Target, an amino acid transport protein (possibly a single domain of it): METADIFLSLLFGCIGFAYFMYGRRRKNIVTRYCGIAMILYPYLASSAWEMLAVGVGLMIVPRFVEL

Starting design, an 82-residue minibinder: NPEEKEKLKLEEIITKLKMIAVTIHTLIVIYVAADIIKEYPDNPIIVIIAISIASIVIKKHIKKFKKILKELKEVEKKLEQQ

Here is the predicted structure of the unmutated complex.
Amino acid sequence: METADIFLSLLFGCIGFAYFMYGRRRKNIVTRYCGIAMILYPYLASSAWEMLAVGVGLMIVPRFVEL
Amino acid sequence: NPEEKEKLKLEEIITKLKMIAVTIHTLIVIYVAADIIKEYPDNPIIVIIAISIASIVIKKHIKKFKKILKELKEVEKKLEQQ
Repeated sequence: METADIFLSLLFGCIGFAYFMYGRRRKNIVTRYCGIAMILYPYLASSAWEMLAVGVGLMIVPRFVEL
Repeated sequence: NPEEKEKLKLEEIITKLKMIAVTIHTLIVIYVAADIIKEYPDNPIIVIIAISIASIVIKKHIKKFKKILKELKEVEKKLEQQ
């Protein structure tokens, strides 16, 4: 088990939690679900590079998507 | 060998940080699942999905935690031999 996978999972988990809380307070469903996805997606990713790419993508999504 | 001892001490610290990281991530998952359940208490489908996902994550984190604990014990054993 790689050390990078564990720390990247925590990093994006913390960012995802912040997004979840922010989206909950601002009633922004896109930010909220992006937060949930960041918390959960590390279990689907097969490599640290995949974790990084998907995590950065999820951080960007709320800037371009409005519901 | 002082270089080896210093390397083992760093490995011990990193391993302890890994245990903390898994614990924090588990707590985040539990909190978010509980919050979703509170928001949609009358929808049993959402509740079942939230509990199922949380259970899968917790099982995986327990396996990771046990593996990291074995690594910590090995590093501590090597430090005692120094």

The site is a helical, largely hydrophobic surface. Target Ile6, Phe7, Leu10, Cys14, Phe17 and Phe20 form one stretch, Ile39, Leu40 and Tyr43 lie alongside, and Arg24 and Arg32 bring positive charge to one end. The binder's first helix runs along this surface from Leu17 to Glu39, while its second helix reaches target Leu40 and Tyr43. All structures and binding effects here are computed, and none has been checked by experiment. Each mutant is built on and compared with the working design, meaning the best so far, and substitutions always refer to the binder.

S52T leaves predicted binding about the same. Neither serine nor threonine at this second-helix position keeps a steady hold on the target. Binder Lys64 picks up a contact with target Ile6, to no apparent benefit, and the starting design stays in place.

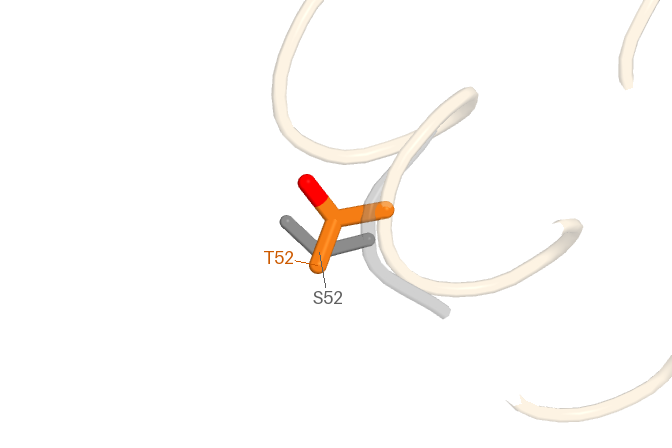
S52T, with no target residue near enough to draw; close-ups show the old side chain in gray, the new one in orange and target residues in blue. Only one of the repeated predictions is pictured each time, with dashes for its possible hydrogen bonds; the text follows the consensus of the predictions, so the two can differ.

A21E is predicted to impair binding. Binder Ala21, in the first helix, sits against target Phe7 and Leu10, and with glutamate there the model finds no reliable binding arrangement. A larger, charged side chain is probably hard to bury between these hydrophobic groups. Alanine stays.

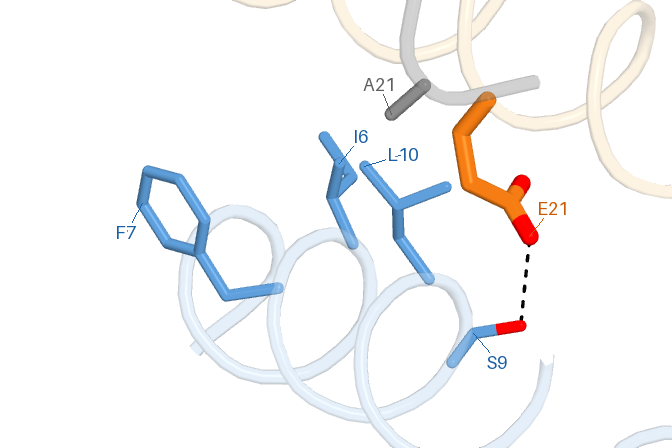
A21E beside target Ile6, Phe7, Ser9 and Leu10.

E3S ranks level with the working design and is set aside. This position, at the start of the first helix, has no lasting target contact before or after. Elsewhere, binder Glu71 comes near the like charge of target Glu2, without an evident cost.

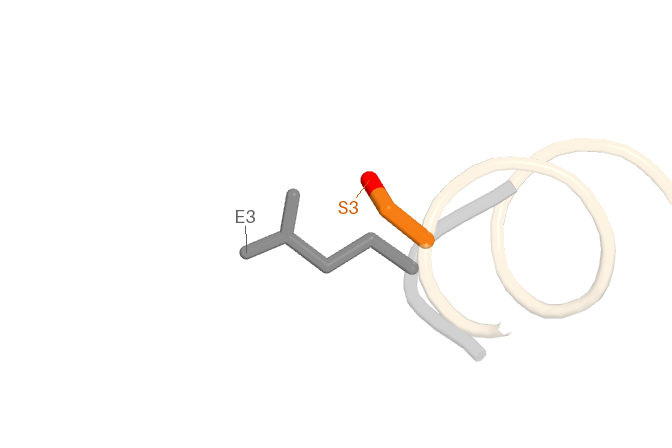
E3S, with no target residue within drawing distance.

I45K/V57A is a better predicted binder and becomes the working design. Both positions are in the second helix. Residue 45 stays clear of the target, while Ala57 touches target Tyr43 as valine did. Binder His25 now also meets target Pro42, and binder Val29 reaches Tyr43, although the two glutamates again lie close. The smaller alanine may let the helices settle around Tyr43, but neither substitution is tested alone.

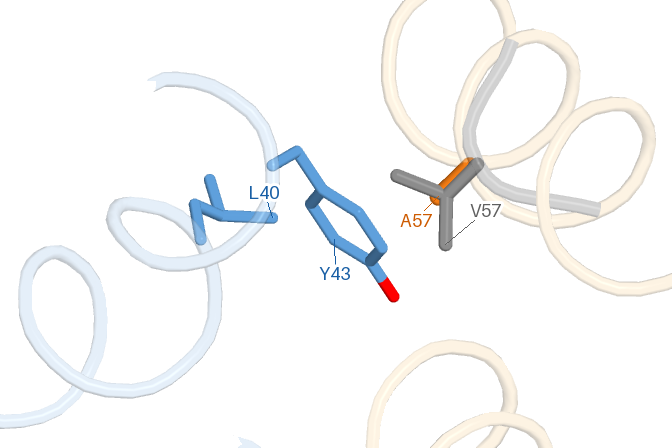
V57A with target Leu40 and Tyr43.

V75I makes no appreciable difference to the ranking. It exchanges one branched hydrophobic residue for another late in the second helix, where neither engages the target. Valine is retained.

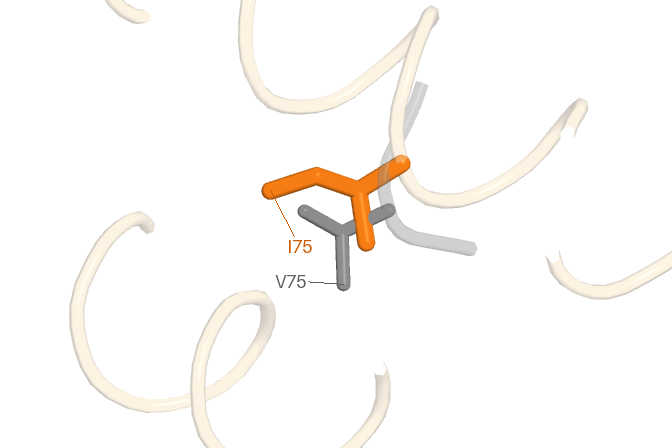
V75I, with no target residue nearby to show.

A21M ranks lower and is dropped. Methionine keeps alanine's contacts with target Phe7 and Leu10 and extends to Ile6, and binder Lys18 gains a hydrogen bond to target Thr3. However, binder Leu17 and Lys18 both lose their packing against Phe7. Since glutamate also fares poorly here, the likely problem is size: even a hydrophobic side chain can hold its neighbors away from the surface.

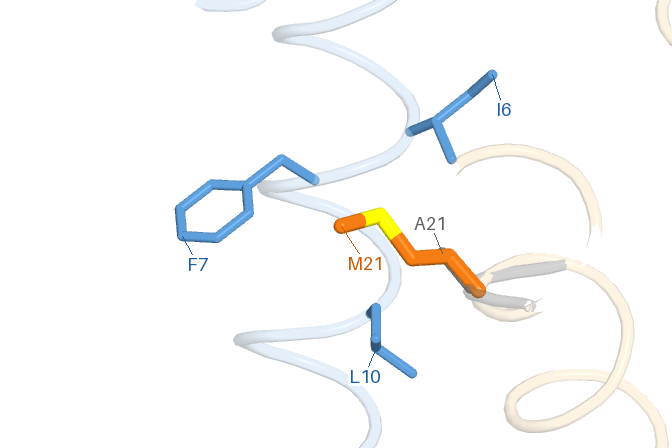
A21M among target Ile6, Phe7 and Leu10.

V22I/K60I/I68L is predicted to improve binding, and all three substitutions are carried forward. In the first helix, Ile22 rests on target Ile6, which valine only grazed. In the second, Ile60 turns lysine's marginal contact with target Tyr43 into proper packing, while Leu68 largely withdraws from Ile6. Binder Lys18 gains a hydrogen bond to target Thr3, and the recently added His25 and Val29 contacts disappear. Better hydrophobic coverage of Ile6 and Tyr43 is a plausible explanation, though the credit cannot be divided.

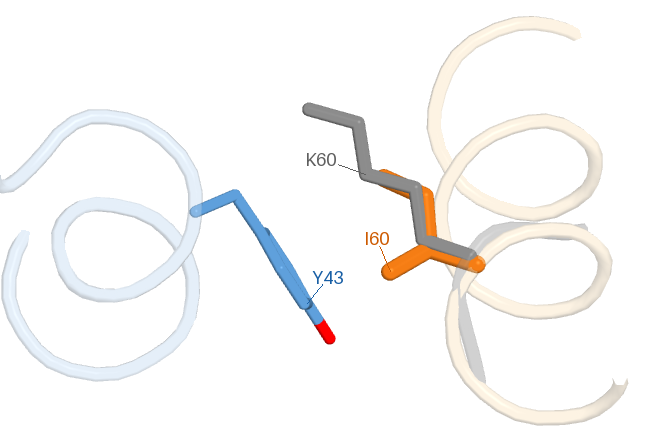
K60I next to target Tyr43.

H25E/K67W gives a predicted loss and is not kept. Binder His25 lies against target Ser9 and Tyr43 and hydrogen-bonds to the backbone of Ile39. Glutamate instead bonds to Ser9 and the Leu10 backbone, giving up Ile39 and Tyr43, and binder Ile60 loses Tyr43 too. On the second helix, tryptophan trades Lys67's salt bridge with target Glu2 for packing on Met1. Either the lost bridge or the weakened hold on Tyr43 could be responsible.

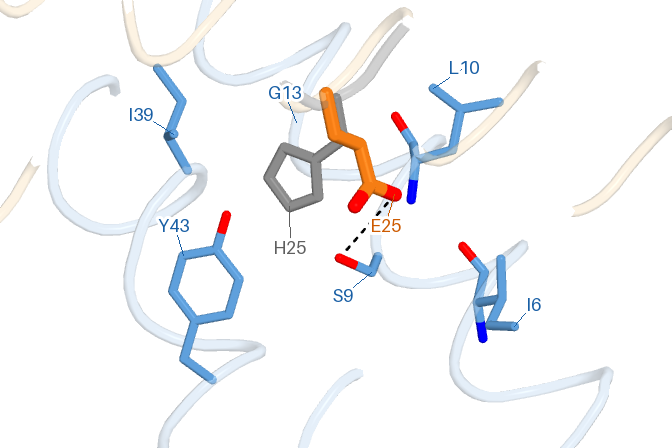
H25E with target Ile6, Ser9, Leu10, Gly13, Ile39 and Tyr43.

H25D/Y40K/L68F ranks far lower and is discarded. Aspartate, like glutamate, turns toward target Ser9 and Leu10 and abandons Ile39 and Tyr43. Lys40, in the binder's loop, loses tyrosine's faint contact with target Arg32, while Phe68 gains packing on target Glu2 and Ile6. Binder Lys18 comes off Phe7, and Ile60 comes off Tyr43. The recurring pattern suggests that an acid cannot replace histidine at position 25: a carboxylate has no ring to pack and cannot donate a hydrogen bond to a backbone carbonyl. Both tests include other substitutions, however.

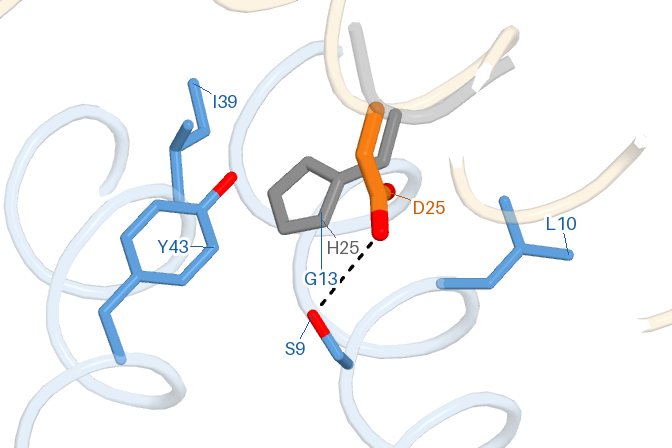
H25D with target Ser9, Leu10, Gly13, Ile39 and Tyr43.

I53M/A57E is a much poorer predicted binder, so the working design stands. Methionine preserves isoleucine's contact with target Leu40, but Glu57 lies against Leu40 where alanine met Tyr43. A new hydrogen bond from binder Tyr40 to target Arg32 does not compensate. Placing a charge against a leucine is the likelier cost, although the methionine may contribute.

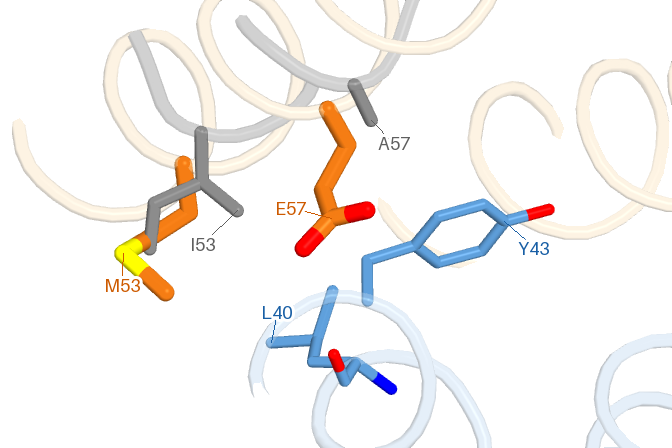
A57E and I53M facing target Leu40 and Tyr43.

A21R/I24Q/D35K brings a large predicted loss and is rejected. No dependable complex emerges, so only the old contacts offer clues. Binder Ala21 and Ile24 both cover target Leu10, and their replacements are longer and polar. Binder Asp35 touches target Phe20 and forms a salt bridge with Arg24, which lysine would be expected to repel. Any of these first-helix substitutions could be damaging.

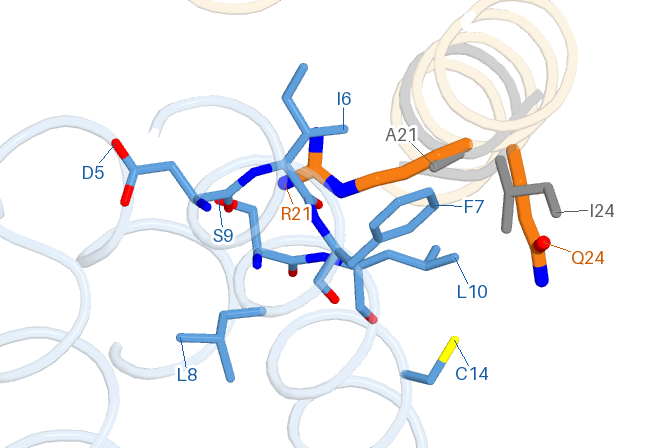
A21R and I24Q, overlaid on the working design's pose, near target Ile6, Phe7, Ser9, Leu10 and Cys14.

I51S is neutral in the predictions and is not adopted. Although it replaces a hydrophobic side chain with a small polar one, neither makes sustained contact with the target from this spot on the second helix.

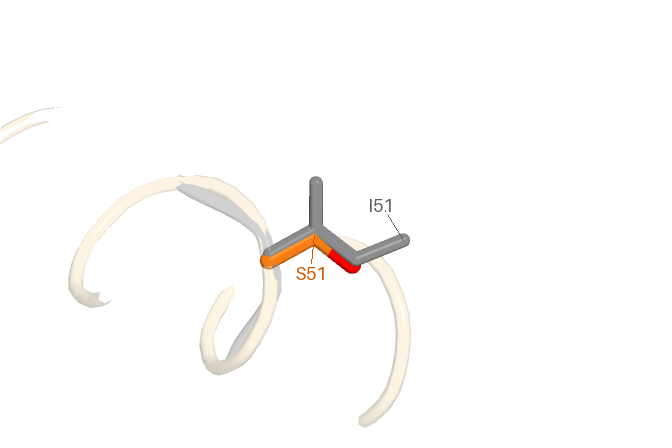
I51S, with no target residue close enough to include.

A21M, tried on the current working design, is predicted to impair binding severely. Methionine again adds target Ile6 to its Phe7 and Leu10 contacts, and again binder Leu17 and Lys18 part from Phe7. The substitutions adopted in between have apparently made no room for it, and alanine remains.

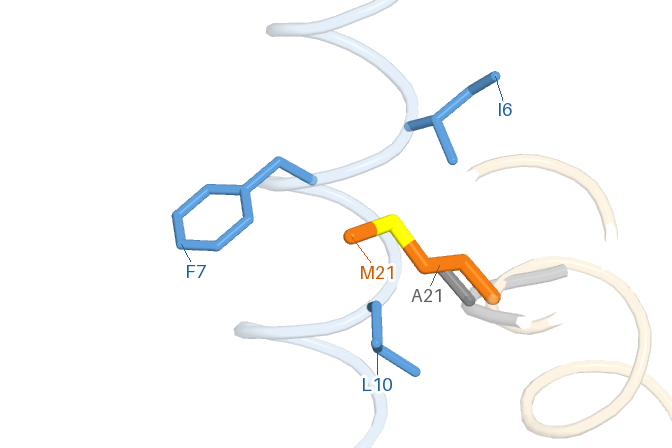
A21M in this background, with target Ile6, Phe7 and Leu10.

I24E/I28A/A57S ranks far below the working design and is left behind. The model cannot place it on the target with confidence. Binder Ile24 had covered target Leu10, Ile28 had spanned Cys14, Phe17 and Ile39, and Ala57 had met Tyr43. Adding charge, removing bulk and introducing a hydroxyl at these positions probably erodes the hydrophobic center of the interface, in unknown shares.

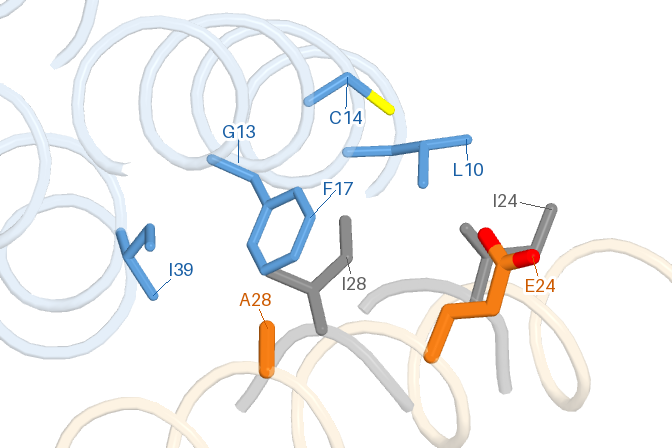
I28A and I24E with target Leu10, Gly13, Cys14, Phe17 and Ile39.

K18E/I28K/I36Y is predicted to bind far less well and is not carried forward. It too lacks a trustworthy bound structure. Along the first helix, Lys18 had bonded to target Thr3 and lain across Ile6 and Phe7, while Ile36 had touched Phe20. Lysine at position 28 would put a charge into the hydrophobic patch of target Cys14, Phe17 and Ile39. That makes it a strong suspect, but its effect is not isolated.

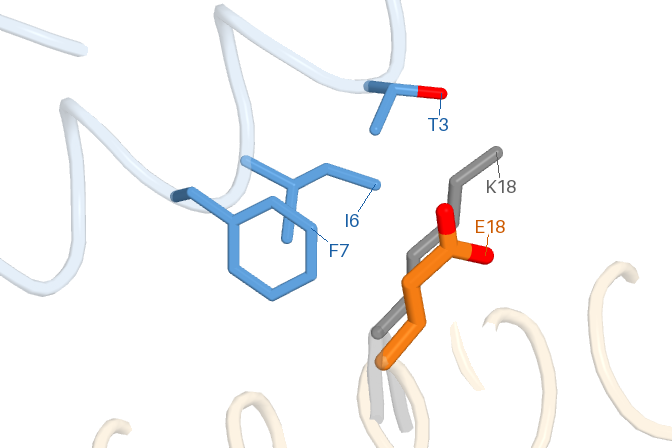
K18E, superimposed on the working design's pose, beside target Thr3, Ile6 and Phe7.

Y31V gives a large predicted gain and becomes the working design. Tyrosine at this first-helix position touches target Phe17 and Met21, whereas valine touches only Phe17. Binder His25 regains target Pro42, and binder Val29 packs against Leu40 and Tyr43, while binder His61 loses its hydrogen bond and packing with Tyr43. Removing the bulky ring seems to let the middle of the first helix seat more closely, which may matter more than the contacts surrendered.

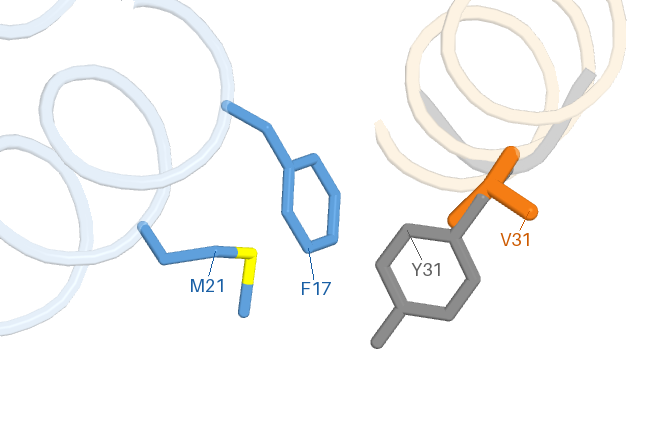
Y31V with target Phe17 and Met21.

K18E/I22D/Y40T is a poorer predicted binder and is passed over. Glu18 retains lysine's hydrogen bond to target Thr3 and its packing on Thr3, Ile6 and Phe7. Asp22 only brushes target Ile6, and Thr40 loses the loop's weak contact with target Arg32. Uncovering Ile6 is the clearest structural change, though added negative charge near the target's acidic N-terminal region could also count.

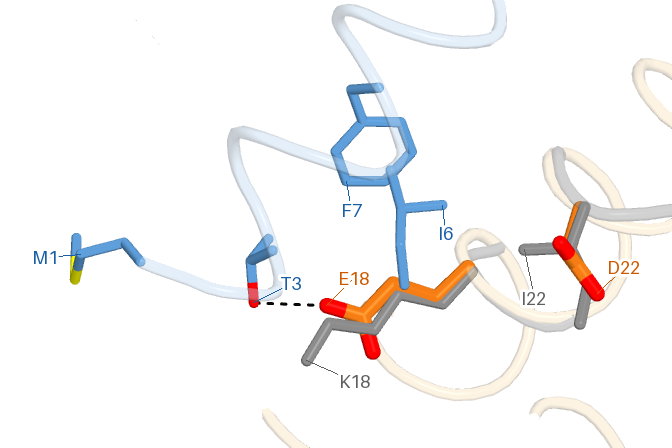
K18E and I22D near target Met1, Thr3, Ile6 and Phe7.

L17G is predicted to impair binding sharply, so leucine stays. Binder Leu17 packs against target Phe7, which glycine can hardly reach. The rearrangement seen with Y31V also reverses: His25 leaves Pro42, Val29 leaves Leu40 and Tyr43, and His61 returns to Tyr43. Lost hydrophobic contact and glycine's tendency to loosen a helix may both contribute.

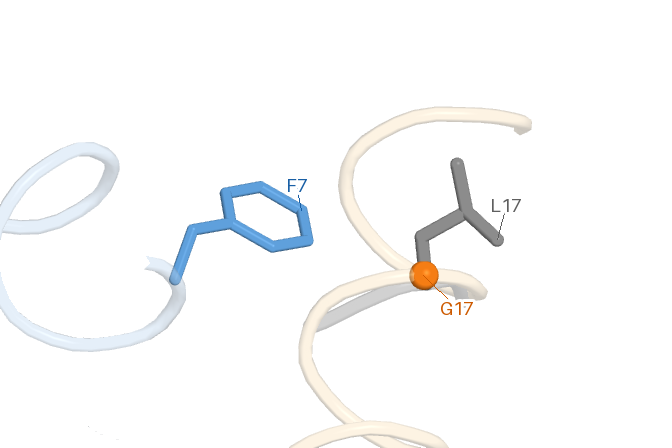
L17G opposite target Phe7.

The best design overall carries V22I/Y31V/I45K/V57A/K60I/I68L. It ranks far above the starting design, and its interface is predicted with confidence.

Final design: NPEEKEKLKLEEIITKLKMIAITIHTLIVIVVAADIIKEYPDNPKIVIIAISIASIAIKIHIKKFKKLLKELKEVEKKLEQQ

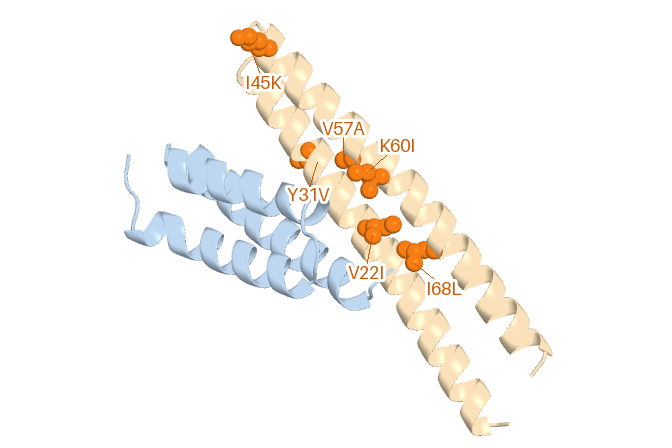
The whole final complex, with the target in pale blue, the binder in pale orange and side chains that differ from the start as orange spheres.

Against this target, the predictions favor a closely seated, mostly hydrophobic first helix. Single substitutions give the firmest guidance: binder position 17 favors leucine over glycine against target Phe7, position 21 a small alanine between Phe7 and Leu10, and position 31 a compact valine over tyrosine against Phe17. Combined substitutions support isoleucines at binder positions 22, 24 and 28, covering target Ile6, Leu10 and the patch around Cys14. They also support His25, bonded to the target's Ile39 backbone, and nonpolar Ala57 and Ile60 near Tyr43. The final model adds packing from binder Lys18, Val29, Val32, Ile36 and Ile53, and pairs binder Asp35 and Glu39 with target Arg24 and Arg32, though none of these is tested alone.

The predictions disfavor bulk at binder position 21, glycine at 17 and, less certainly, acids at 25 or charges at 22, 24, 28 and 57. The substitutions tried at positions 3, 51, 52 and 75, which lack steady target contacts, change little. In these models, a side chain that lets its neighbors pack well can be worth more than one that reaches additional target residues itself.